# Editing a minibinder against a Crp/Fnr family regulator

The target is a Crp/Fnr family transcriptional regulator from Coriobacteriia.

Target sequence: MEHHLPLIGRSPLFANIDAADLAPMLQCLGARKRTFPKGSYLFRVGDRTTAMGIMLEGSVRLEKEDYWGNRSILASFGPGQSFAEVYACEPDLAFDINVVAAEDATVLFLDIGRVTTMCPSSCAFHARLIRNLLGIVAKRTHALTRKIEHTTKRTTRAKLLSYLSDQAEAAHASRFVIPFDRQELADYLSVDRSAMCAELSRMKRDGLIDYNRNQFEIVRRSAL

Starting binder: GSSEEEYKEIIEEAEESGLDRLLLYVLLSFEKILLGSSPKVIEKSIKWAKKNLSPKEFKDYKKIFFRFVRFFGLDEDDFEDAFEQ

Backbone model:
């Protein structure tokens, strides 16, 4: 536990928390560390939990399997990121997705559901945890909304332009780094990787963008 | 653009009114909707809120909930029955 305290303290759930308060808060949340070998399941469809996870080492991913057995990766989480708060905060909600260790993983589990289950609490940390959890959920909900807006465009070029525009706005710059490799970007936009890479090449030839690996530049903008 | 500003305004208004907890519960429901959860899951979330919130809190919860229904362009009729049960 002490080895990971700096990472835990920097996580959004513990924002604006004095170092002296961290250990008592972790005890209040029933904090426990667990390890998962690559490929093992943290949660399966049908499971229930009162605990959310914070990644300490490695990564996990959310996977959904459709009726025909096709898998899709919905999200991936690395050190400092949290997951499963939706299921932890809703006592009657069973997982409708799988959570799988994408590599050997160490996870901190926190009984956040018992703190947030709409029951008044007088503990000194309750209001702060609610505020911080709200920030996490609001940010994630907003990101999901932006993803939906990108994926509803008709063409691969329109999807890419919409995504890159948002990244430029977030960076306040025409040159920025995106958090995806090519396969991840294609999965995020729900397009074929080969088709997307061909379109990126065409956009570069057309003078709209430049790129190197995951660094992008918007070269030609609309008259805005 | 304008949708991001509207989103932030809803969040800020609820926070300034001391409704952080209710806003959290509403946003958890919309996260489930945006991830593709079935309407029955959302109905269960509303039933749970009705059972566990005071009448005053549930009134505020409902107001916030429908503000996000409109923000996300969803049909209010799809959720009215769940609130009436």

Every structure and every effect on binding described here is computed rather than measured.

## Binder contacts around target M118 and I130

The first variant combines R21→F and Y25→G and is predicted to weaken binding. Binder R21 only grazes the target, whereas F21 rests against target T116 and I130. Glycine, however, gives up Y25's hydrogen bond to the target T116 backbone and its packing on T116 and M118, and the binder shifts. Losing the tyrosine may be the larger cost, but the edits are not tested separately.

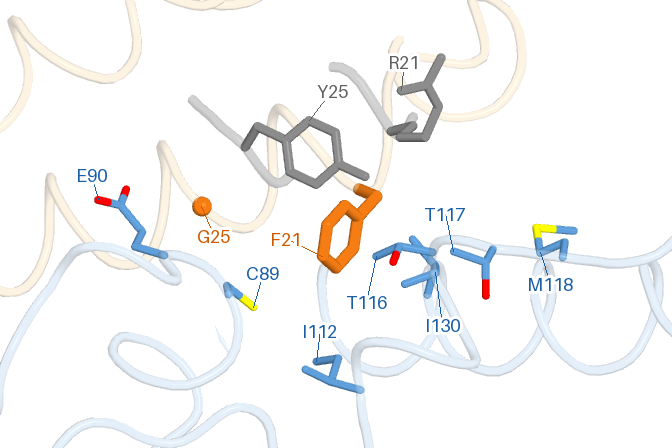
R21→F and Y25→G near target T116, M118 and I130, with old side chains gray, new ones orange and target residues blue. The close-ups each come from a single predicted structure, whose polar contacts are dashed; the text follows the consensus of the predictions, so the two can differ.

Together, R21→Y, L28→M and S45→E give a predicted loss against the starting design, still the running best. Y21 reaches target I130, but M28 lacks leucine's contact with target V137. E45 replaces a hydrogen bond to target E90 with a nearby like charge, a plausible penalty that cannot be separated from the other edits.

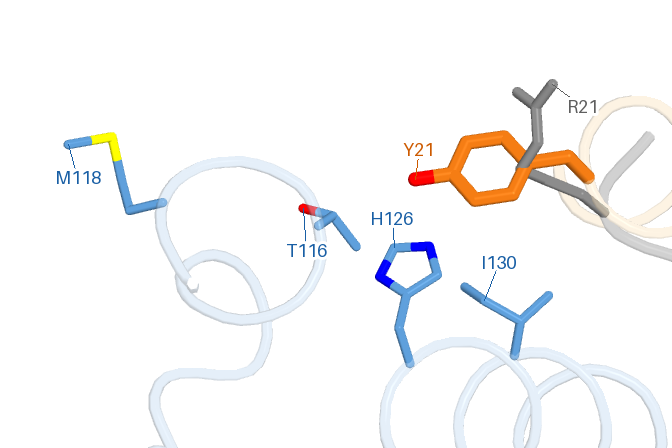
R21→Y beside target T116, M118, H126 and I130.

N52→R is predicted to be tolerated, with no clear benefit, and is not kept. Asparagine packs against target M118, while arginine only brushes T117. Small gains elsewhere, including binder L35 meeting target L74, may offset the lost contact.

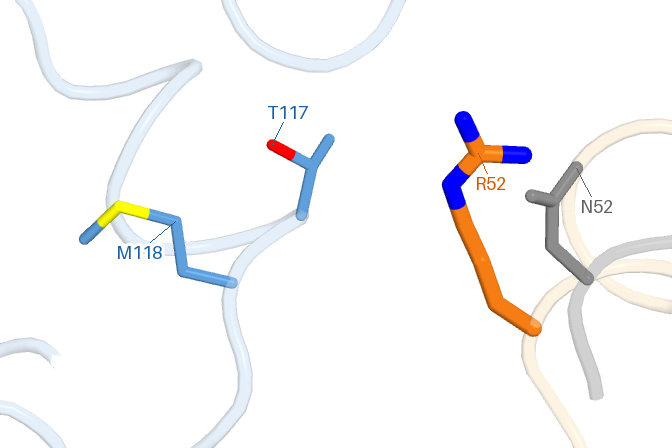
N52→R beside target T117 and M118.

Pairing L24→V with L53→E is expected to reduce affinity sharply. Binder L24 lies across a hydrophobic patch of target I130, L133, L134 and V137, and the shorter valine reaches only the two leucines. E53 also loses the contact L53 makes with target M118. Either edit could account for much of the drop.

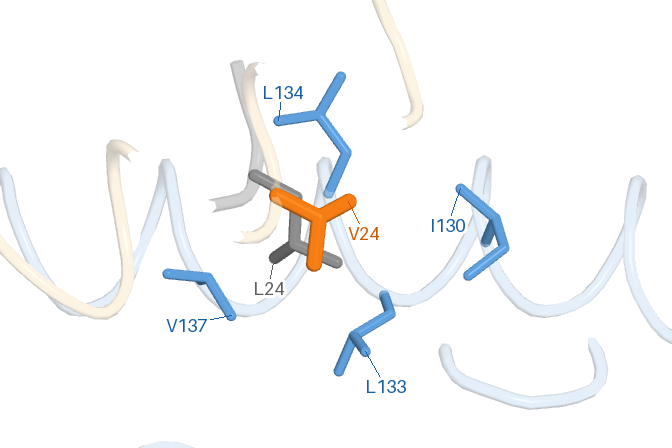
L24→V against target I130, L133, L134 and V137.

## The acidic residues facing target R131

E15→F, in helix 1, is predicted to destabilize the complex. Phenylalanine packs on target A127 and R131 but cannot form glutamate's salt bridge with R131. Binder D20 loses its bridge too, and a new one from binder E12 apparently does not compensate.

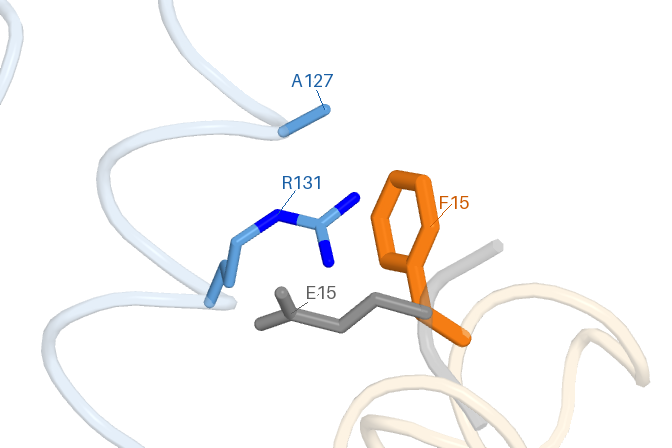
E15→F near target A127 and R131, with the old binder laid onto the new pose.

A predicted loss also follows D20→Q, in helix 2. Aspartate pairs with target R131 and packs on L134, whereas neutral glutamine only skims I130 and L134. Both results suggest that R131 is best met by negative charge, so the starting design stands.

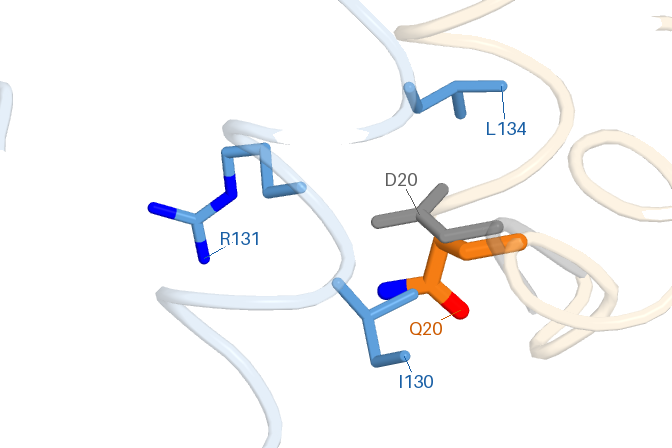
D20→Q beside target I130, R131 and L134.

## Along helices 1 and 2

The variant with E4→T and L28→I is predicted to strengthen binding and becomes the running best. T4 packs on target H142, as glutamate does. I28 retains target V86 and C89 and trades V137 for E90, while binder K44 and W48 pick up target L93 and D92. The branched isoleucine may seat the binder better against that loop, though neither edit can be credited alone.

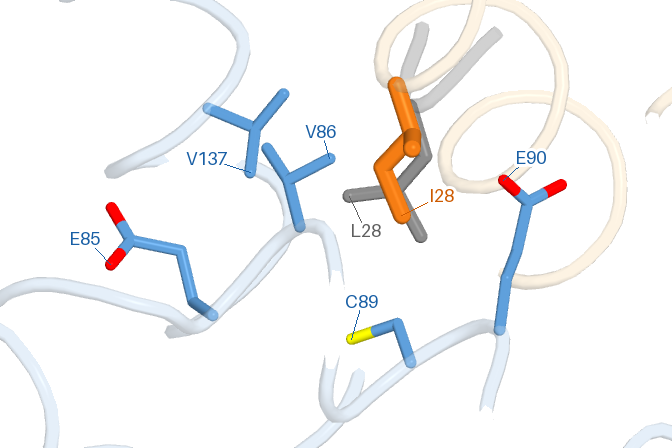
L28→I among target E85, V86, C89, E90 and V137.

Making R21→K and L35→A on this new running best is predicted to be damaging. K21 improves on arginine's glancing contacts, hydrogen bonding to the target T117 backbone and packing on M118 and I130. Alanine, though, scarcely reaches target L144, which L35 packs against. That lost hydrophobic contact may outweigh the lysine's gains, and both edits are dropped.

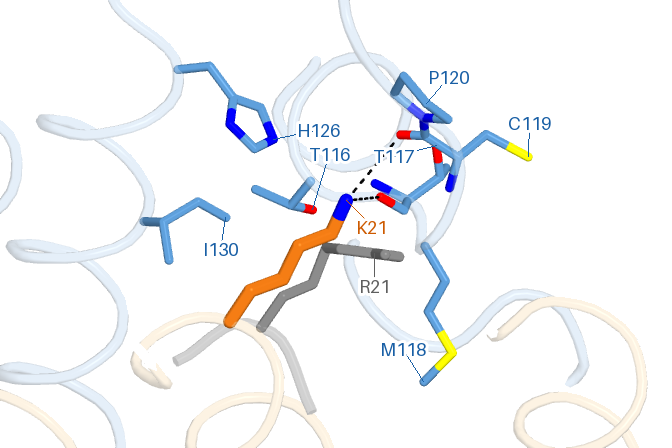
R21→K near target T117, M118 and I130.

## Helix 3 and the target loop from E90 to D96

V41→Y is expected to reduce affinity relative to the running best. Valine hardly meets target D96, and tyrosine adds packing on L93. Meanwhile, binder K32 loses its salt bridge with target E90, Y25 its hydrogen bond to the T116 backbone, and K44 its contact with L93. In this setting the ring seems to disturb more than it adds, and it is set aside.

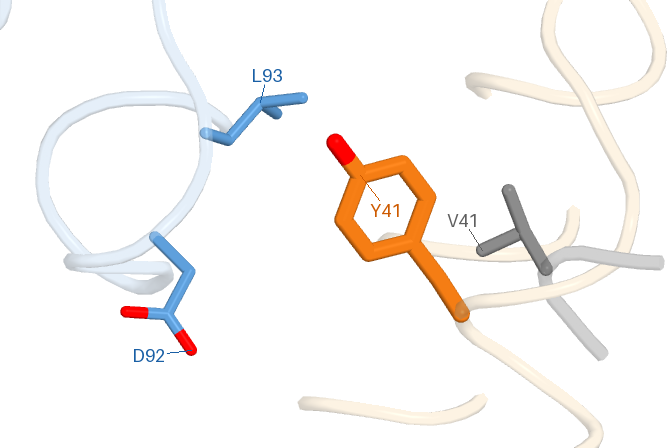
V41→Y near target D92 and L93, with the old binder laid onto the new pose.

Combining G1→S, E31→Q and W48→Y yields a predicted gain, and all three are carried forward. Like glycine, S1 only grazes target E169. Q31, in helix 2, keeps its packing on target V86 and R140, removes a negative charge near E85 and hydrogen bonds to T141. Y48 lies along target E90, P91, D92 and L93, where tryptophan packs only on D92. Charge relief and broader packing are both plausible causes.

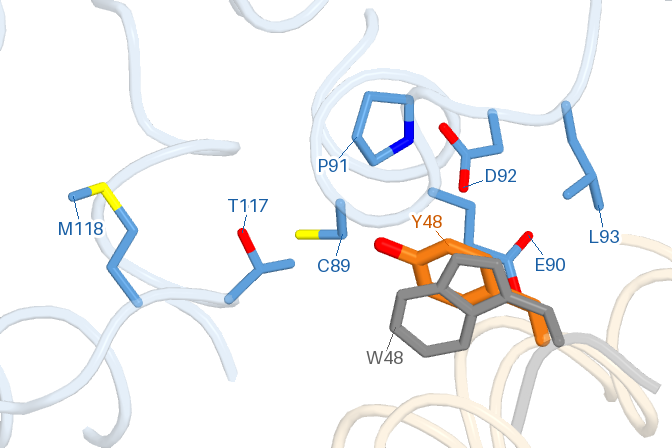
W48→Y along the target stretch from C89 to L93.

## The hydrophobic patch and the loops

L24→I is predicted to leave binding about the same, so leucine stays. In the running best, L24 touches target L133, L134 and V137, and isoleucine exchanges V137 for I130. An aliphatic side chain of the same size appears to cover the patch comparably.

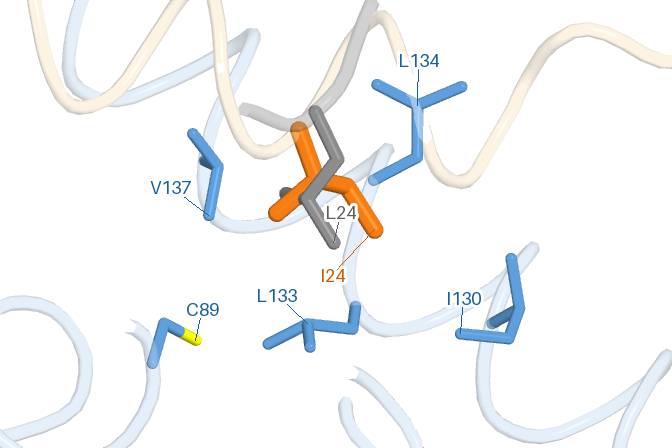
L24→I against target I130, L133, L134 and V137.

L53→F is predicted to stabilize the complex and joins the running best. Neither side chain at this binder loop position now holds a steady target contact, so direct packing does not explain the result. The effect may be indirect, since binder Y25 gains a hydrogen bond to the target C89 backbone and packs on C89 and E90.

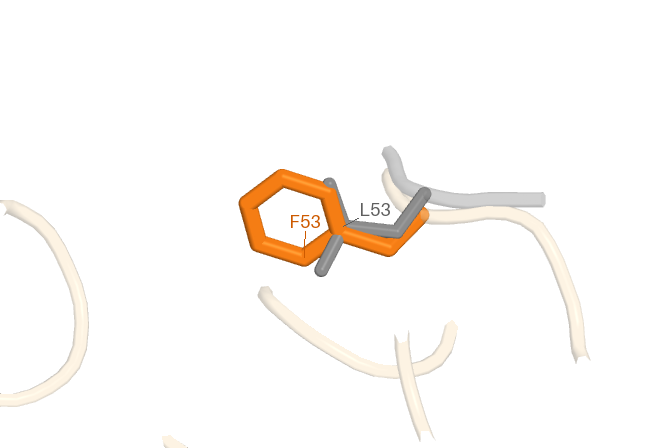
L53→F, with no target residue close enough to be drawn.

Tried again on this running best, V41→Y is expected to enhance affinity and is kept. Where valine only brushes target L93 and D96, tyrosine packs on both and hydrogen bonds to the A94 backbone. Binder K32 now keeps its salt bridge and adds contacts with target V86 and Y87. The intervening edits, perhaps the nearby Y48, seem to let the ring fit without disrupting its neighbors.

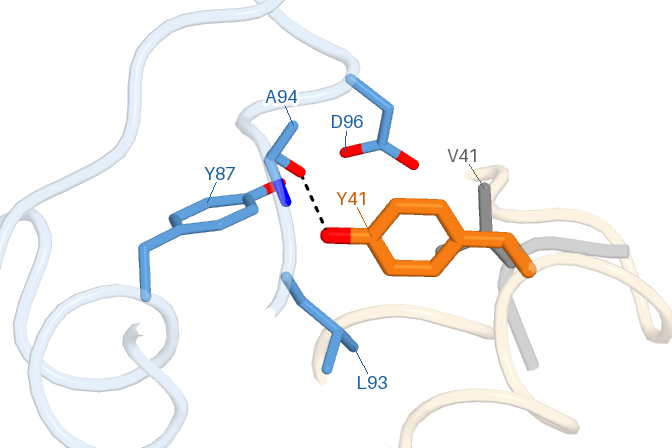
V41→Y beside target Y87, L93, A94 and D96.

## Helix 2 opposite target I130

L24→Y is predicted to be severely damaging and is discarded. Leucine here covers target I130, L133, L134 and V137, but with tyrosine no reliable binding arrangement emerges, so its contacts cannot be read. A bulky ring with a polar tip probably does not fit this site.

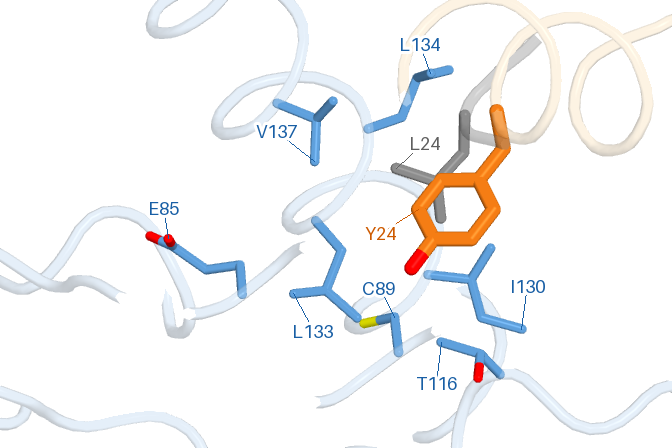
L24→Y near target I130, L133, L134 and V137.

With R21→I, predicted binding is essentially unchanged, and arginine is retained. Isoleucine trades a hydrogen bond to the target T116 backbone for packing on I130, and the salt bridge from binder E15 to target R131 lapses. As the only edit made alone at position 21, it suggests that arginine is not essential there.

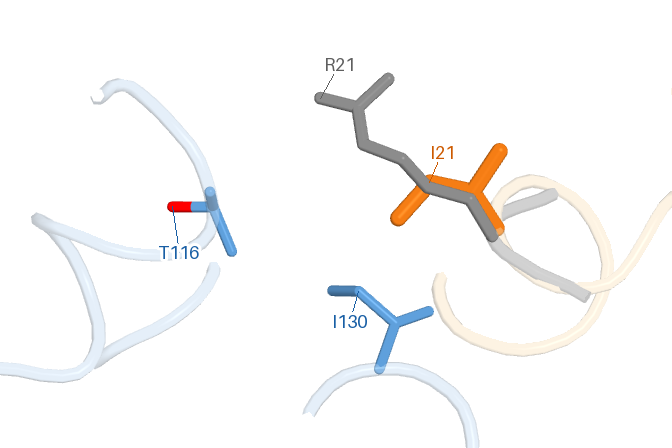
R21→I beside target T116 and I130.

## What the target wants from a binder

The best design carries G1→S, E4→T, L28→I, E31→Q, V41→Y, W48→Y and L53→F. Its interface is modelled with confidence, and it is predicted to bind far better than the starting design.

Final binder: SSSTEEYKEIIEEAEESGLDRLLLYVLISFQKILLGSSPKYIEKSIKYAKKNFSPKEFKDYKKIFFRFVRFFGLDEDDFEDAFEQ

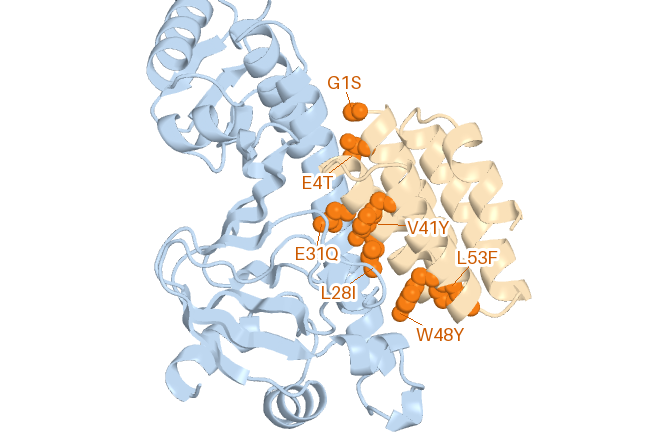
The final complex, with the target pale blue, the binder pale orange and side chains that differ from the start as orange spheres.

The predictions favor a hydrophobic face on binder helix 2. Position 24 suits leucine or isoleucine against target I130, L133, L134 and V137, while tyrosine, and possibly the smaller valine, should be avoided. Isoleucine at 28 and leucine at 35 extend this face to target V86 and L144, though the evidence for them comes from combined edits.

Around that face, the predictions favor acidic residues at binder positions 15 and 20 for target R131, with K32 retained opposite target E90. Neutral polar residues at 31 and 45 appear preferable to glutamates beside target E85 and E90.

Tyrosines at binder positions 25, 41 and 48 line the target stretch from C89 to D96, combining ring packing with hydrogen bonds to its backbone. Y41 is favored only once the other edits are in place, and F53 appears to help from outside the interface. Positions 21 and 52 each tolerate a substitution with little predicted effect. Throughout, the predictions caution against adding a contact at the cost of a salt bridge or established hydrophobic packing.